Student: Which surface of the target does this nanobody cover?

Tutor: A mostly helical patch, with adjoining loops, on a GIY-YIG domain-containing protein from Candidatus Thermoplasmatota. Every structure and every effect on binding here is computed from a predicted interface, not measured.

Student: The target sequence is: MVYNVYVIELDKEVLSSKKFREKNPHMDNRKACYYVGQTTHDPSTRFKQHKMGYKSNRFAKKYGLRLVPQIFTRFNPIAKRKQAEYIEWWIAEKLREKGHGVWSN

The starting nanobody is: QVQLQESGGGLVQAGGSLRLSCAASGRTSRLYEMGWFRQAPGKEREFVATINRLSGNTYYTDSVKGRFTISRDNAKNTVYLQMNSLKPDDTAVYYCAAVENIFNRGDRPESYDYWGQGTQVTVSS

Computed backbone of the complex, before any changes:
């Protein structure tokens, strides 16, 4: 079994959410927002699952625009779940360091 | 900042082997991919091999597959290039390179944020 990380760009309307803003207190409001996740599915399948509401994250469902493969493709596939969880966290932190708003599990 | 220092280059007969090392120092926690490029006289700098330091995934240009192996020692912030069955066409300056910017892509030189000074590899026939 292999794991994949993925990144979805979110519509900036996600900034209307107080919970999103509270998780991103230092973001640059002019920069793009992202959802970062990991899955045992291919990223395209997981994105479609979010958009149709199947075991979805509410931000990814409501505000998800598209995958951003240039960010995540080079990390996949990932052999172990703990490694995938670390890479998921690492990507989210690097995006936040650049001023982006990020939601991740 | 990040500094990259190559070592292990030299003169070798065709069919021989060399092992290159690249030690990274400075703010290395942001580096997620490191690799090797080479530039032969009169040619453009070309991709050789890369390793993702987080996943361990490796990628090679076709001309070196089966002959070269890239590996890492994350505790030492070092990557290695084991070069076996060397050919005169492998003669080049070998550069270590590293990626920090998460938006950079692919195996192109433009995708790499840091570069070493290079080490000469000469393969005589």

I number each chain sequentially, without an antibody scheme, and compare each variant with the parent, the best design so far.

Binder Glu110 and Asp113, in CDR3, make no lasting target contact. Is the Glu110Ser, Asp113Glu variant a weaker or stronger predicted partner?

Tutor: Apparently neither, so the parent stays. Both positions remain off the interface, although binder Thr50 and Tyr59 gain hydrogen bonds to target Arg74.

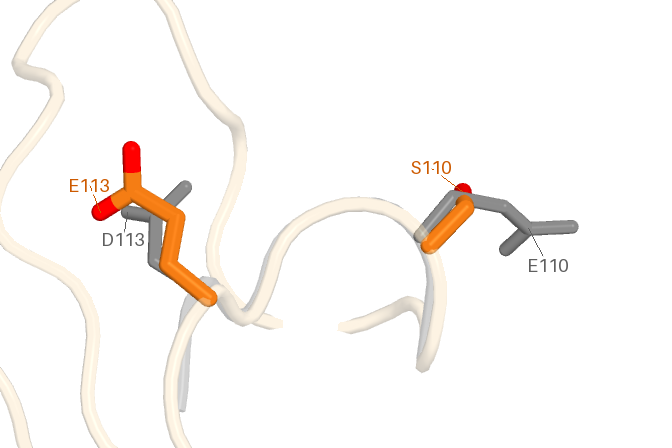
Glu110Ser and Asp113Glu, with old side chains gray and new ones orange; target residues, blue in these close-ups, are too distant to appear. Here and below, any dashes link polar atoms that lie close in one sampled model; the text counts only contacts that most of the models share.

Student: In CDR2, Asn57 hydrogen-bonds to the backbone of target Asn76 and Pro77, while CDR3's Arg105 grazes target Gln70 and Arg74. Do Asn57Leu and Arg105Glu push predicted affinity up or down?

Tutor: Down, and no reliable pose emerges. Leucine's side chain cannot hydrogen-bond and glutamate reverses a charge; either could matter.

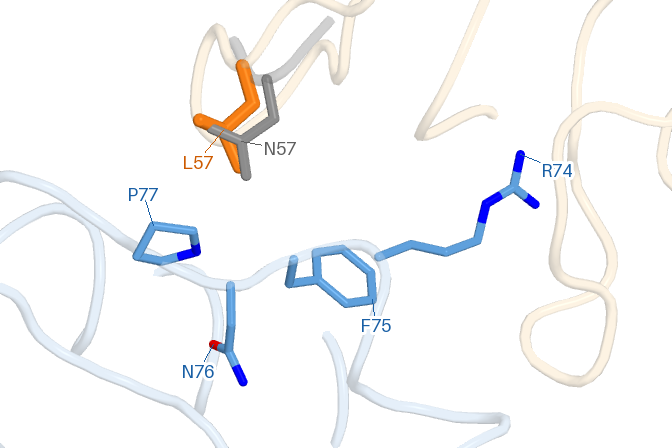
Asn57Leu beside target Arg74, Phe75, Asn76 and Pro77.

Student: Ser55 in CDR2 brushes target Arg74, Phe75, Gln83 and Ile87. Phe103 in CDR3 rests against target Tyr34, Ile71, Leu95, Lys98 and His100. Any predicted penalty from Ser55Gly with Phe103Tyr?

Tutor: Yes, a large one, with no dependable pose. Glycine may loosen CDR2, but the two effects can't be separated.

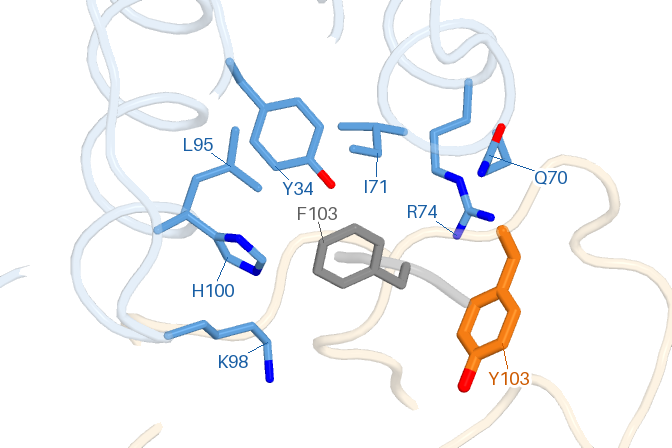
Phe103Tyr overlaid on the parent's pose, near target Tyr34, Ile71, Leu95, Lys98 and His100.

Student: CDR1's Tyr32 hydrogen-bonds to target Arg74 and lies against it, Phe75 and Trp90. Any predicted benefit from Tyr32Asp, with Asn57Gln at the backbone-bonding position?

Tutor: None. The pair is a severe liability and leaves the pose uncertain. A charge probably suits that aromatic surface poorly, and the longer glutamine may misplace its amide.

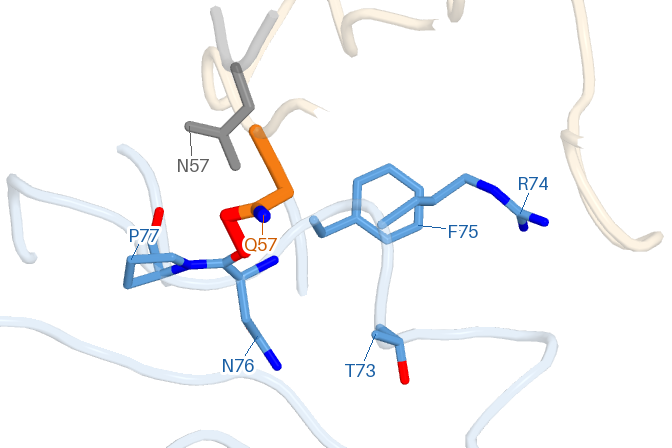
Asn57Gln near target Arg74, Phe75, Asn76 and Pro77.

Student: Ser55's contacts are light, and CDR3's Asn101 only skims target Lys98. Do Ser55His and Asn101Gln make a weaker or stronger predicted partner?

Tutor: Much weaker, it appears, with no trustworthy pose. Both side chains grow, so crowding is possible, but the old contacts explain little.

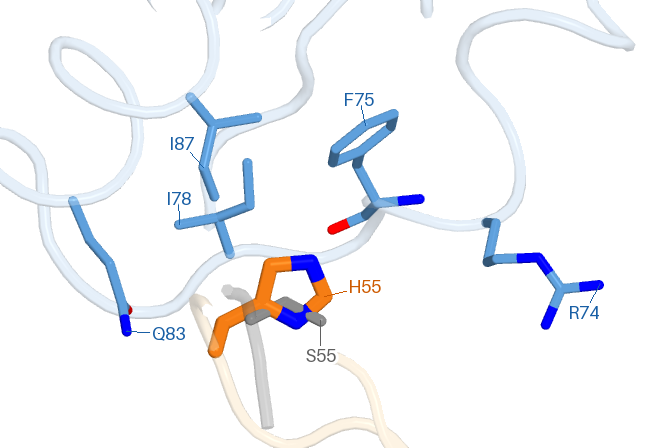
Ser55His near target Arg74, Phe75, Gln83 and Ile87.

Student: CDR3's Asn104 makes a backbone hydrogen bond to target Arg74. Does Asn104Asp, with Tyr32Ser at the aromatic patch, move modelled affinity up or down?

Tutor: Down. Ser32 keeps only target Trp90, Asp104 hardly reaches Arg74, and binder Phe103 loses target Tyr34. Serine is probably too small to cover the patch, though the lost backbone bond may also count.

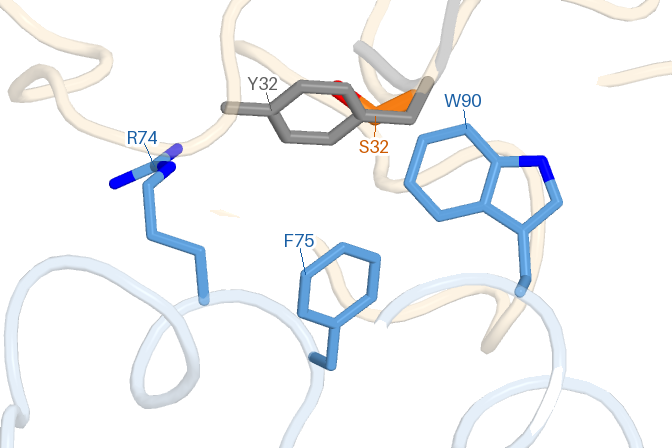
Tyr32Ser beside target Arg74, Phe75 and Trp90.

Student: CDR1's Arg30 forms a salt bridge with target Glu97. Any predicted penalty from Arg30Thr, together with Tyr32Met, Ser55Tyr and Asn57Leu at the sites around target Phe75?

Tutor: Yes, a heavy one, and no convincing pose. Several polar contacts are forfeited while position 55 gains bulk, so no single cause stands out.

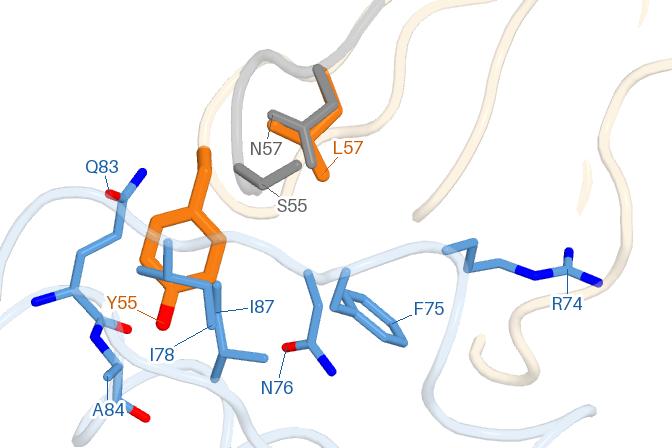
Asn57Leu and Ser55Tyr overlaid on the parent's pose, near target Arg74, Phe75, Asn76 and Ile87.

Student: Any predicted benefit from Tyr32Ile, replacing the ring against target Arg74, Phe75 and Trp90, plus Glu110Ser away from the interface?

Tutor: Yes, a predicted benefit, and this becomes the parent. Ile32 keeps that packing without the hydrogen bond, suggesting that nonpolar fit matters more than the hydroxyl. Ser110 still makes no steady contact, so isoleucine is the likelier contributor.

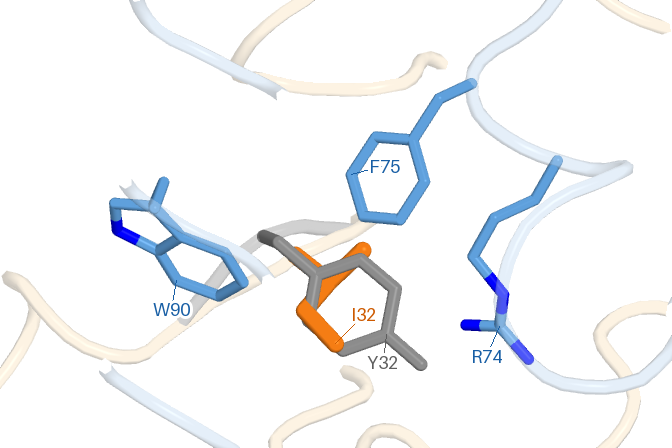
Tyr32Ile against target Arg74, Phe75 and Trp90.

Student: CDR3's Val99 grazes target Arg74, which Asn104 bonds through its backbone. Is the Val99Ala, Asn104Gly variant predicted to be weaker or stronger?

Tutor: Far weaker, it appears. Ala99 loses contact and Gly104 only brushes target Gln70 and Arg74. Binder Asn101 gains a backbone bond to Arg74 and Ile102 reaches target Trp90, but Ile102 and Phe103 leave target Lys98 and His100, respectively. Smaller side chains may let CDR3 slip.

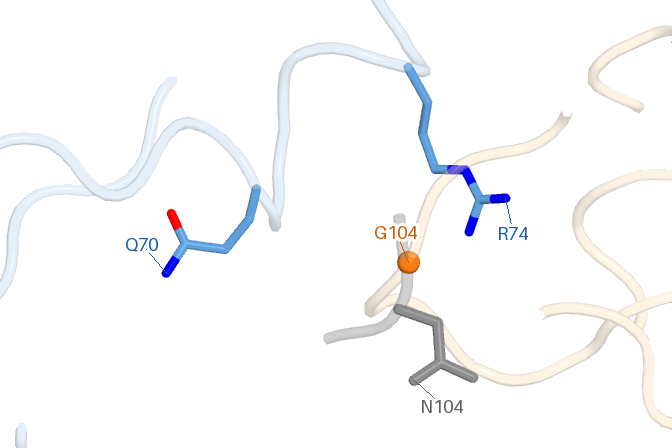
Asn104Gly near target Gln70 and Arg74.

Student: CDR2's Tyr59 skims target Arg74 and Asn76, and CDR3's Gly106 skims Arg74. Do Tyr59Phe and Gly106Asn send predicted affinity up or down?

Tutor: Neither direction, it seems, so the parent stands. Phe59 loses contact and Asn106 stays marginal, as might be expected at the rim.

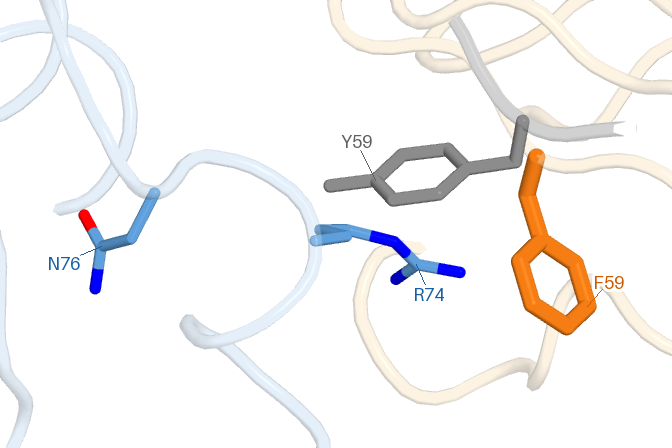
Tyr59Phe near target Arg74 and Asn76.

Student: CDR2's Asn52 hydrogen-bonds to target Arg74's backbone and, like Ser55 now, leans on target Phe75. Val99 grazes Arg74, and Phe103 covers target Ile71, Leu95, Lys98 and His100. Any predicted penalty from Asn52Met, Ser55Asn, Val99Trp and Phe103Gly?

Tutor: Yes, a large one, without a credible pose. Losing both the amide and the ring plausibly removes anchors, though the added bulk could also interfere.

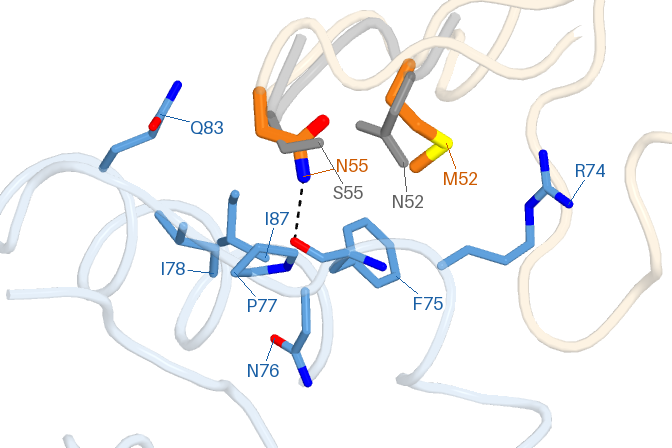
Ser55Asn and Asn52Met near target Arg74, Phe75, Asn76 and Ile87.

Student: Any predicted benefit from Asn52Lys at that backbone bond, with Gly106Pro at the edge of target Arg74?

Tutor: None. They are a major liability, and the pose is unresolved. Lysine puts positive charge near the arginine, and proline may distort CDR3.

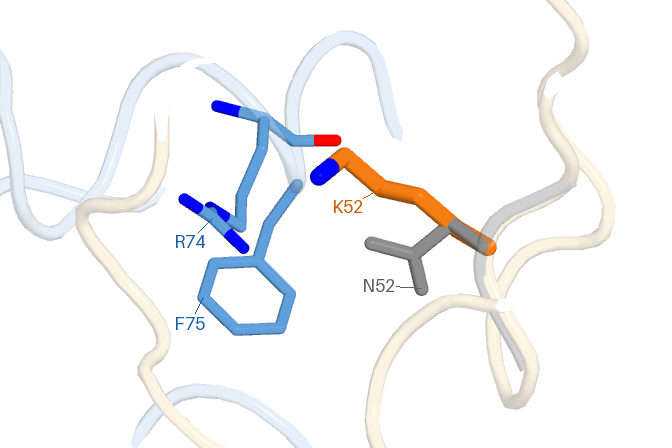
Asn52Lys overlaid on the parent's pose, beside target Arg74 and Phe75.

Student: Asn57 still bonds to the target's loop backbone, and Gly106 remains peripheral. Is Asn57Ile with Gly106Ile a weaker or stronger predicted partner?

Tutor: Weaker, it appears, although binder Ile102 gains a backbone bond to target Arg74. Ile57 trades its hydrogen bonds for packing on target Asn76, and Ile106 merely grazes Arg74. Either bulky replacement might fit poorly.

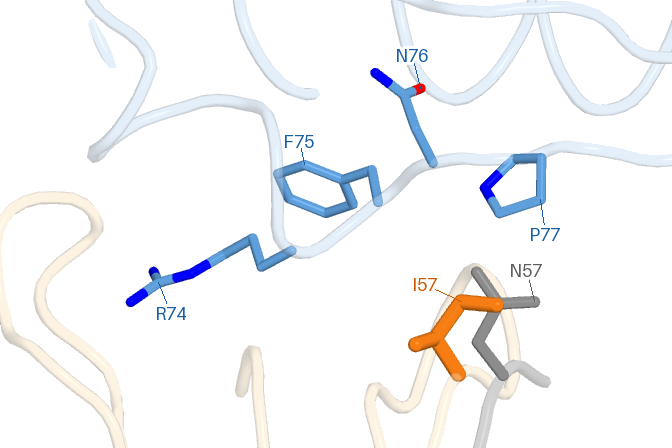
Asn57Ile beside target Arg74, Phe75, Asn76 and Pro77.

Student: In this parent, Arg30 only brushes target Trp90 and Glu97, and CDR3's Ser111 has no stable contact. What's your opinion of Arg30Gln with Ser111Asp: predicted affinity up or down?

Tutor: Up, and both carry forward. Gln30 hydrogen-bonds to target Lys94, binder Arg105 gains a backbone bond to target Arg74, and Asp111 stays clear. Both mutations make the binder less positive, which may suit this basic surface.

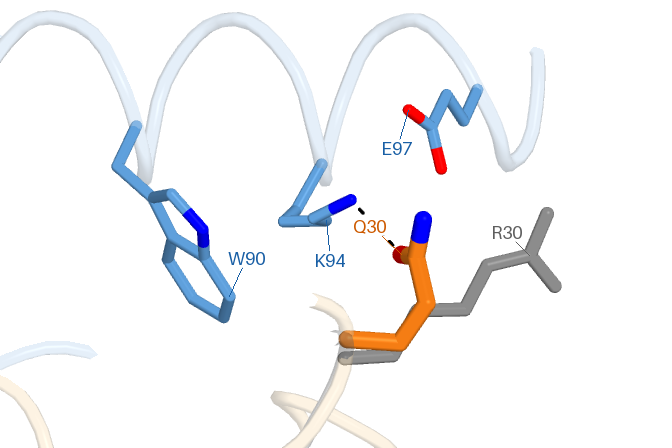
Arg30Gln near target Trp90, Lys94 and Glu97.

Student: Asn57 now bonds to the backbone of target Phe75 and Asn76. Val99 grazes target Arg74, Phe103 covers its patch around target Leu95, and CDR3's Asp107 has no steady partner. Any predicted penalty from Asn57Val, Val99Gln, Phe103Tyr and Asp107Thr?

Tutor: None; it's a predicted bonus, giving a new parent. Val57 sits against target Asn76 and Pro77, Gln99 hydrogen-bonds to Arg74, and Thr107 stays clear. Tyr103 packs against target Lys98 and His100, hydrogen-bonding to the histidine. Binder Ser55 and Asn101 gain bonds to Phe75 and Arg74, respectively, while Ile102 trades target Ile91 and Lys98 for Phe75.

The new polar contacts may help, but no mutation earns sole credit. Phe103Tyr fared badly alongside Ser55Gly, so context evidently matters.

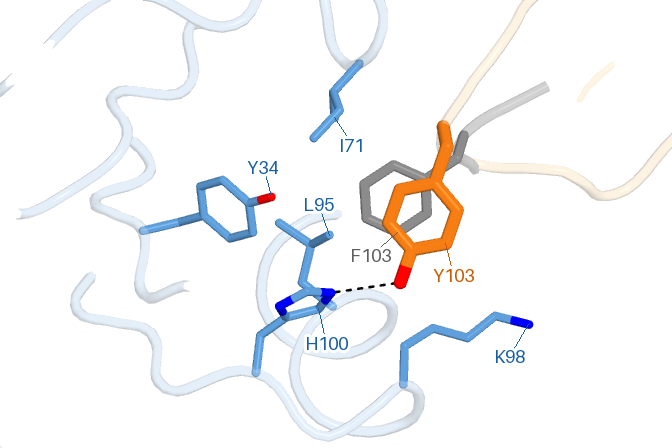
Phe103Tyr near target Tyr34, Ile71, Leu95, Lys98 and His100.

Student: CDR2's Leu54 nestles against target Phe75, Tyr86, Ile87 and Trp90, with a backbone bond to target Gln83. Arg105 lies against target Arg74. Any predicted benefit from Leu54Ile and Arg105Thr?

Tutor: None. They're a liability. Thr105 keeps its contact, but Ile54 retains only Phe75 and Trp90. The Gln83 bond passes to binder Ser55, and Ile102 loses target Lys94. Branching nearer the backbone probably fills leucine's niche less well.

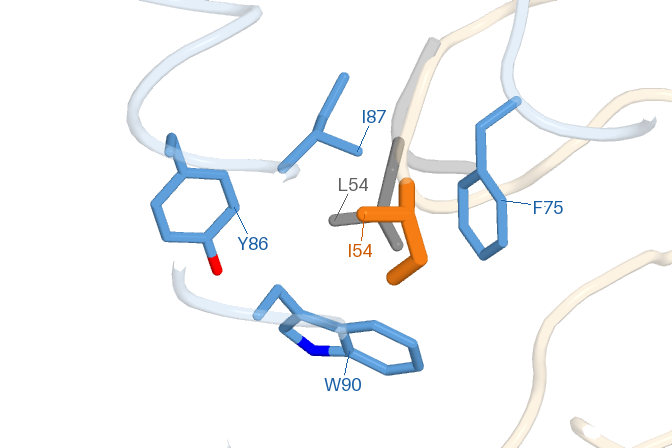
Leu54Ile beside target Phe75, Tyr86, Ile87 and Trp90.

Student: Ile32 and Asn52 engage target Arg74 and Phe75, Val57 meets target Asn76 and Pro77, and Tyr103 holds target Lys98 and His100. Do Ile32Val, Asn52Pro, Val57Thr and Tyr103Asp make a weaker or stronger predicted partner?

Tutor: Much weaker, it appears, and the pose shifts. Asp103 forms a salt bridge with Lys98 and Thr57 a backbone bond with Arg74, but Pro52 and Gln99 no longer hydrogen-bond to that arginine. Binder positions 32, 52, 54 and 55 all lose Phe75, which probably outweighs the gains.

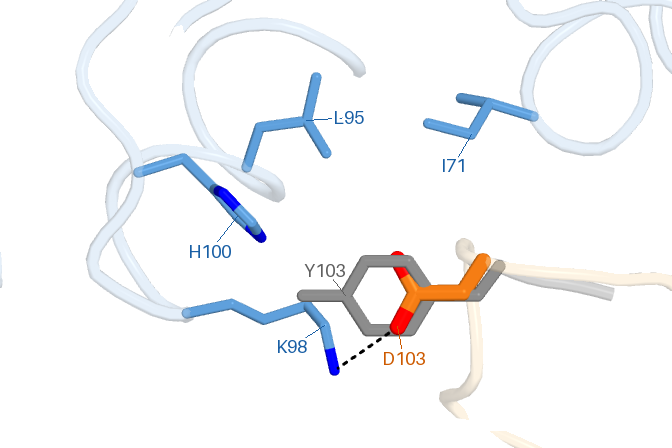
Tyr103Asp near target Ile71, Leu95, Lys98 and His100.

Student: Ser55 touches target Phe75 and bonds to its backbone, with Val57 on the adjoining target loop. Do Ser55Arg and Val57Asp push predicted affinity up or down?

Tutor: Sharply down, with no reliable pose. Arginine may be too large here, and aspartate is a poor substitute for nonpolar packing.

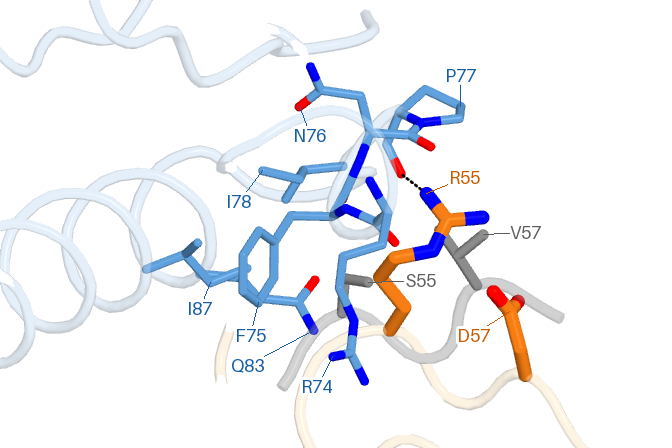
Ser55Arg and Val57Asp near target Phe75, Asn76, Pro77 and Ile87.

Student: In CDR1, Ser29 brushes target Trp90 and Glu33 forms a salt bridge with target Arg74. Any predicted penalty from Ser29Asn and Glu33Asp?

Tutor: None, and no bonus either, so the parent stays. Asn29 remains marginal and Asp33 keeps the salt bridge, suggesting that either acid can reach.

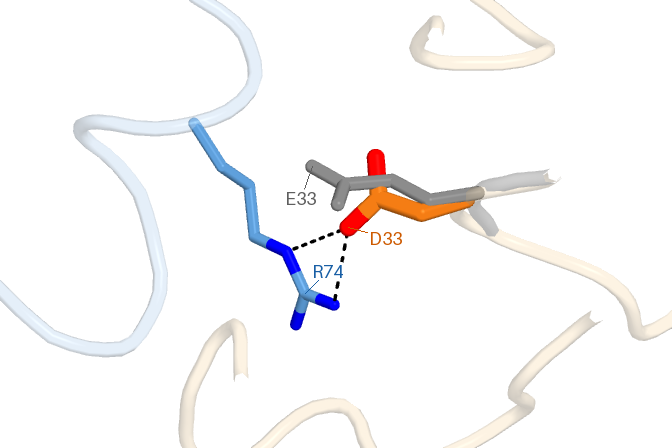
Glu33Asp beside target Arg74.

Student: Which design is best overall?

Tutor: The one carrying Arg30Gln, Tyr32Ile, Asn57Val, Val99Gln, Phe103Tyr, Asp107Thr, Glu110Ser and Ser111Asp. It is predicted to bind far better than the start, with a confidently modelled interface.

Its sequence is: QVQLQESGGGLVQAGGSLRLSCAASGRTSQLIEMGWFRQAPGKEREFVATINRLSGVTYYTDSVKGRFTISRDNAKNTVYLQMNSLKPDDTAVYYCAAQENIYNRGTRPSDYDYWGQGTQVTVSS

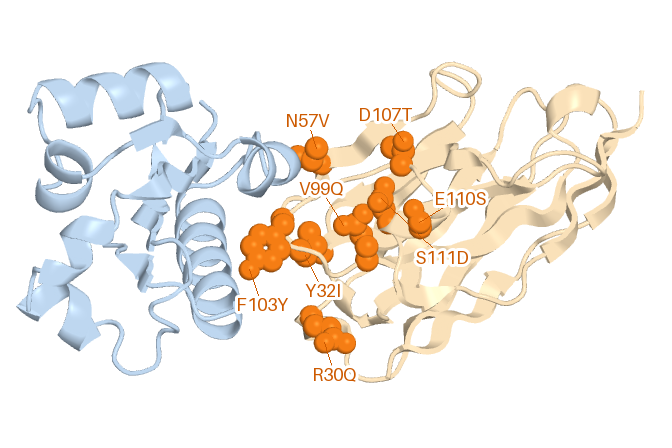
The final complex, with the target pale blue, the binder pale orange and side chains that differ from the start as orange spheres.

Student: What does this target want from a binder?

Tutor: The predictions favor surrounding target Arg74 with an acid at binder position 33 and hydrogen bonds from binder Asn52, Gln99 and the CDR3 backbone. The target's Phe75 and Trp90 suit nonpolar side chains, namely binder Ile32 and Leu54, with a small serine at 55 and a compact valine at 57 alongside. Binder Ile102 covers target Ile71, Phe75, Lys94 and Leu95, while an aromatic ring at 103 meets target Lys98 and His100.

They disfavor replacing binder Asn52, Ser55 or Asn104, putting small polar residues at 32, and removing the ring at 103. Those mutations always come in combinations, so the cautions concern patterns rather than isolated effects.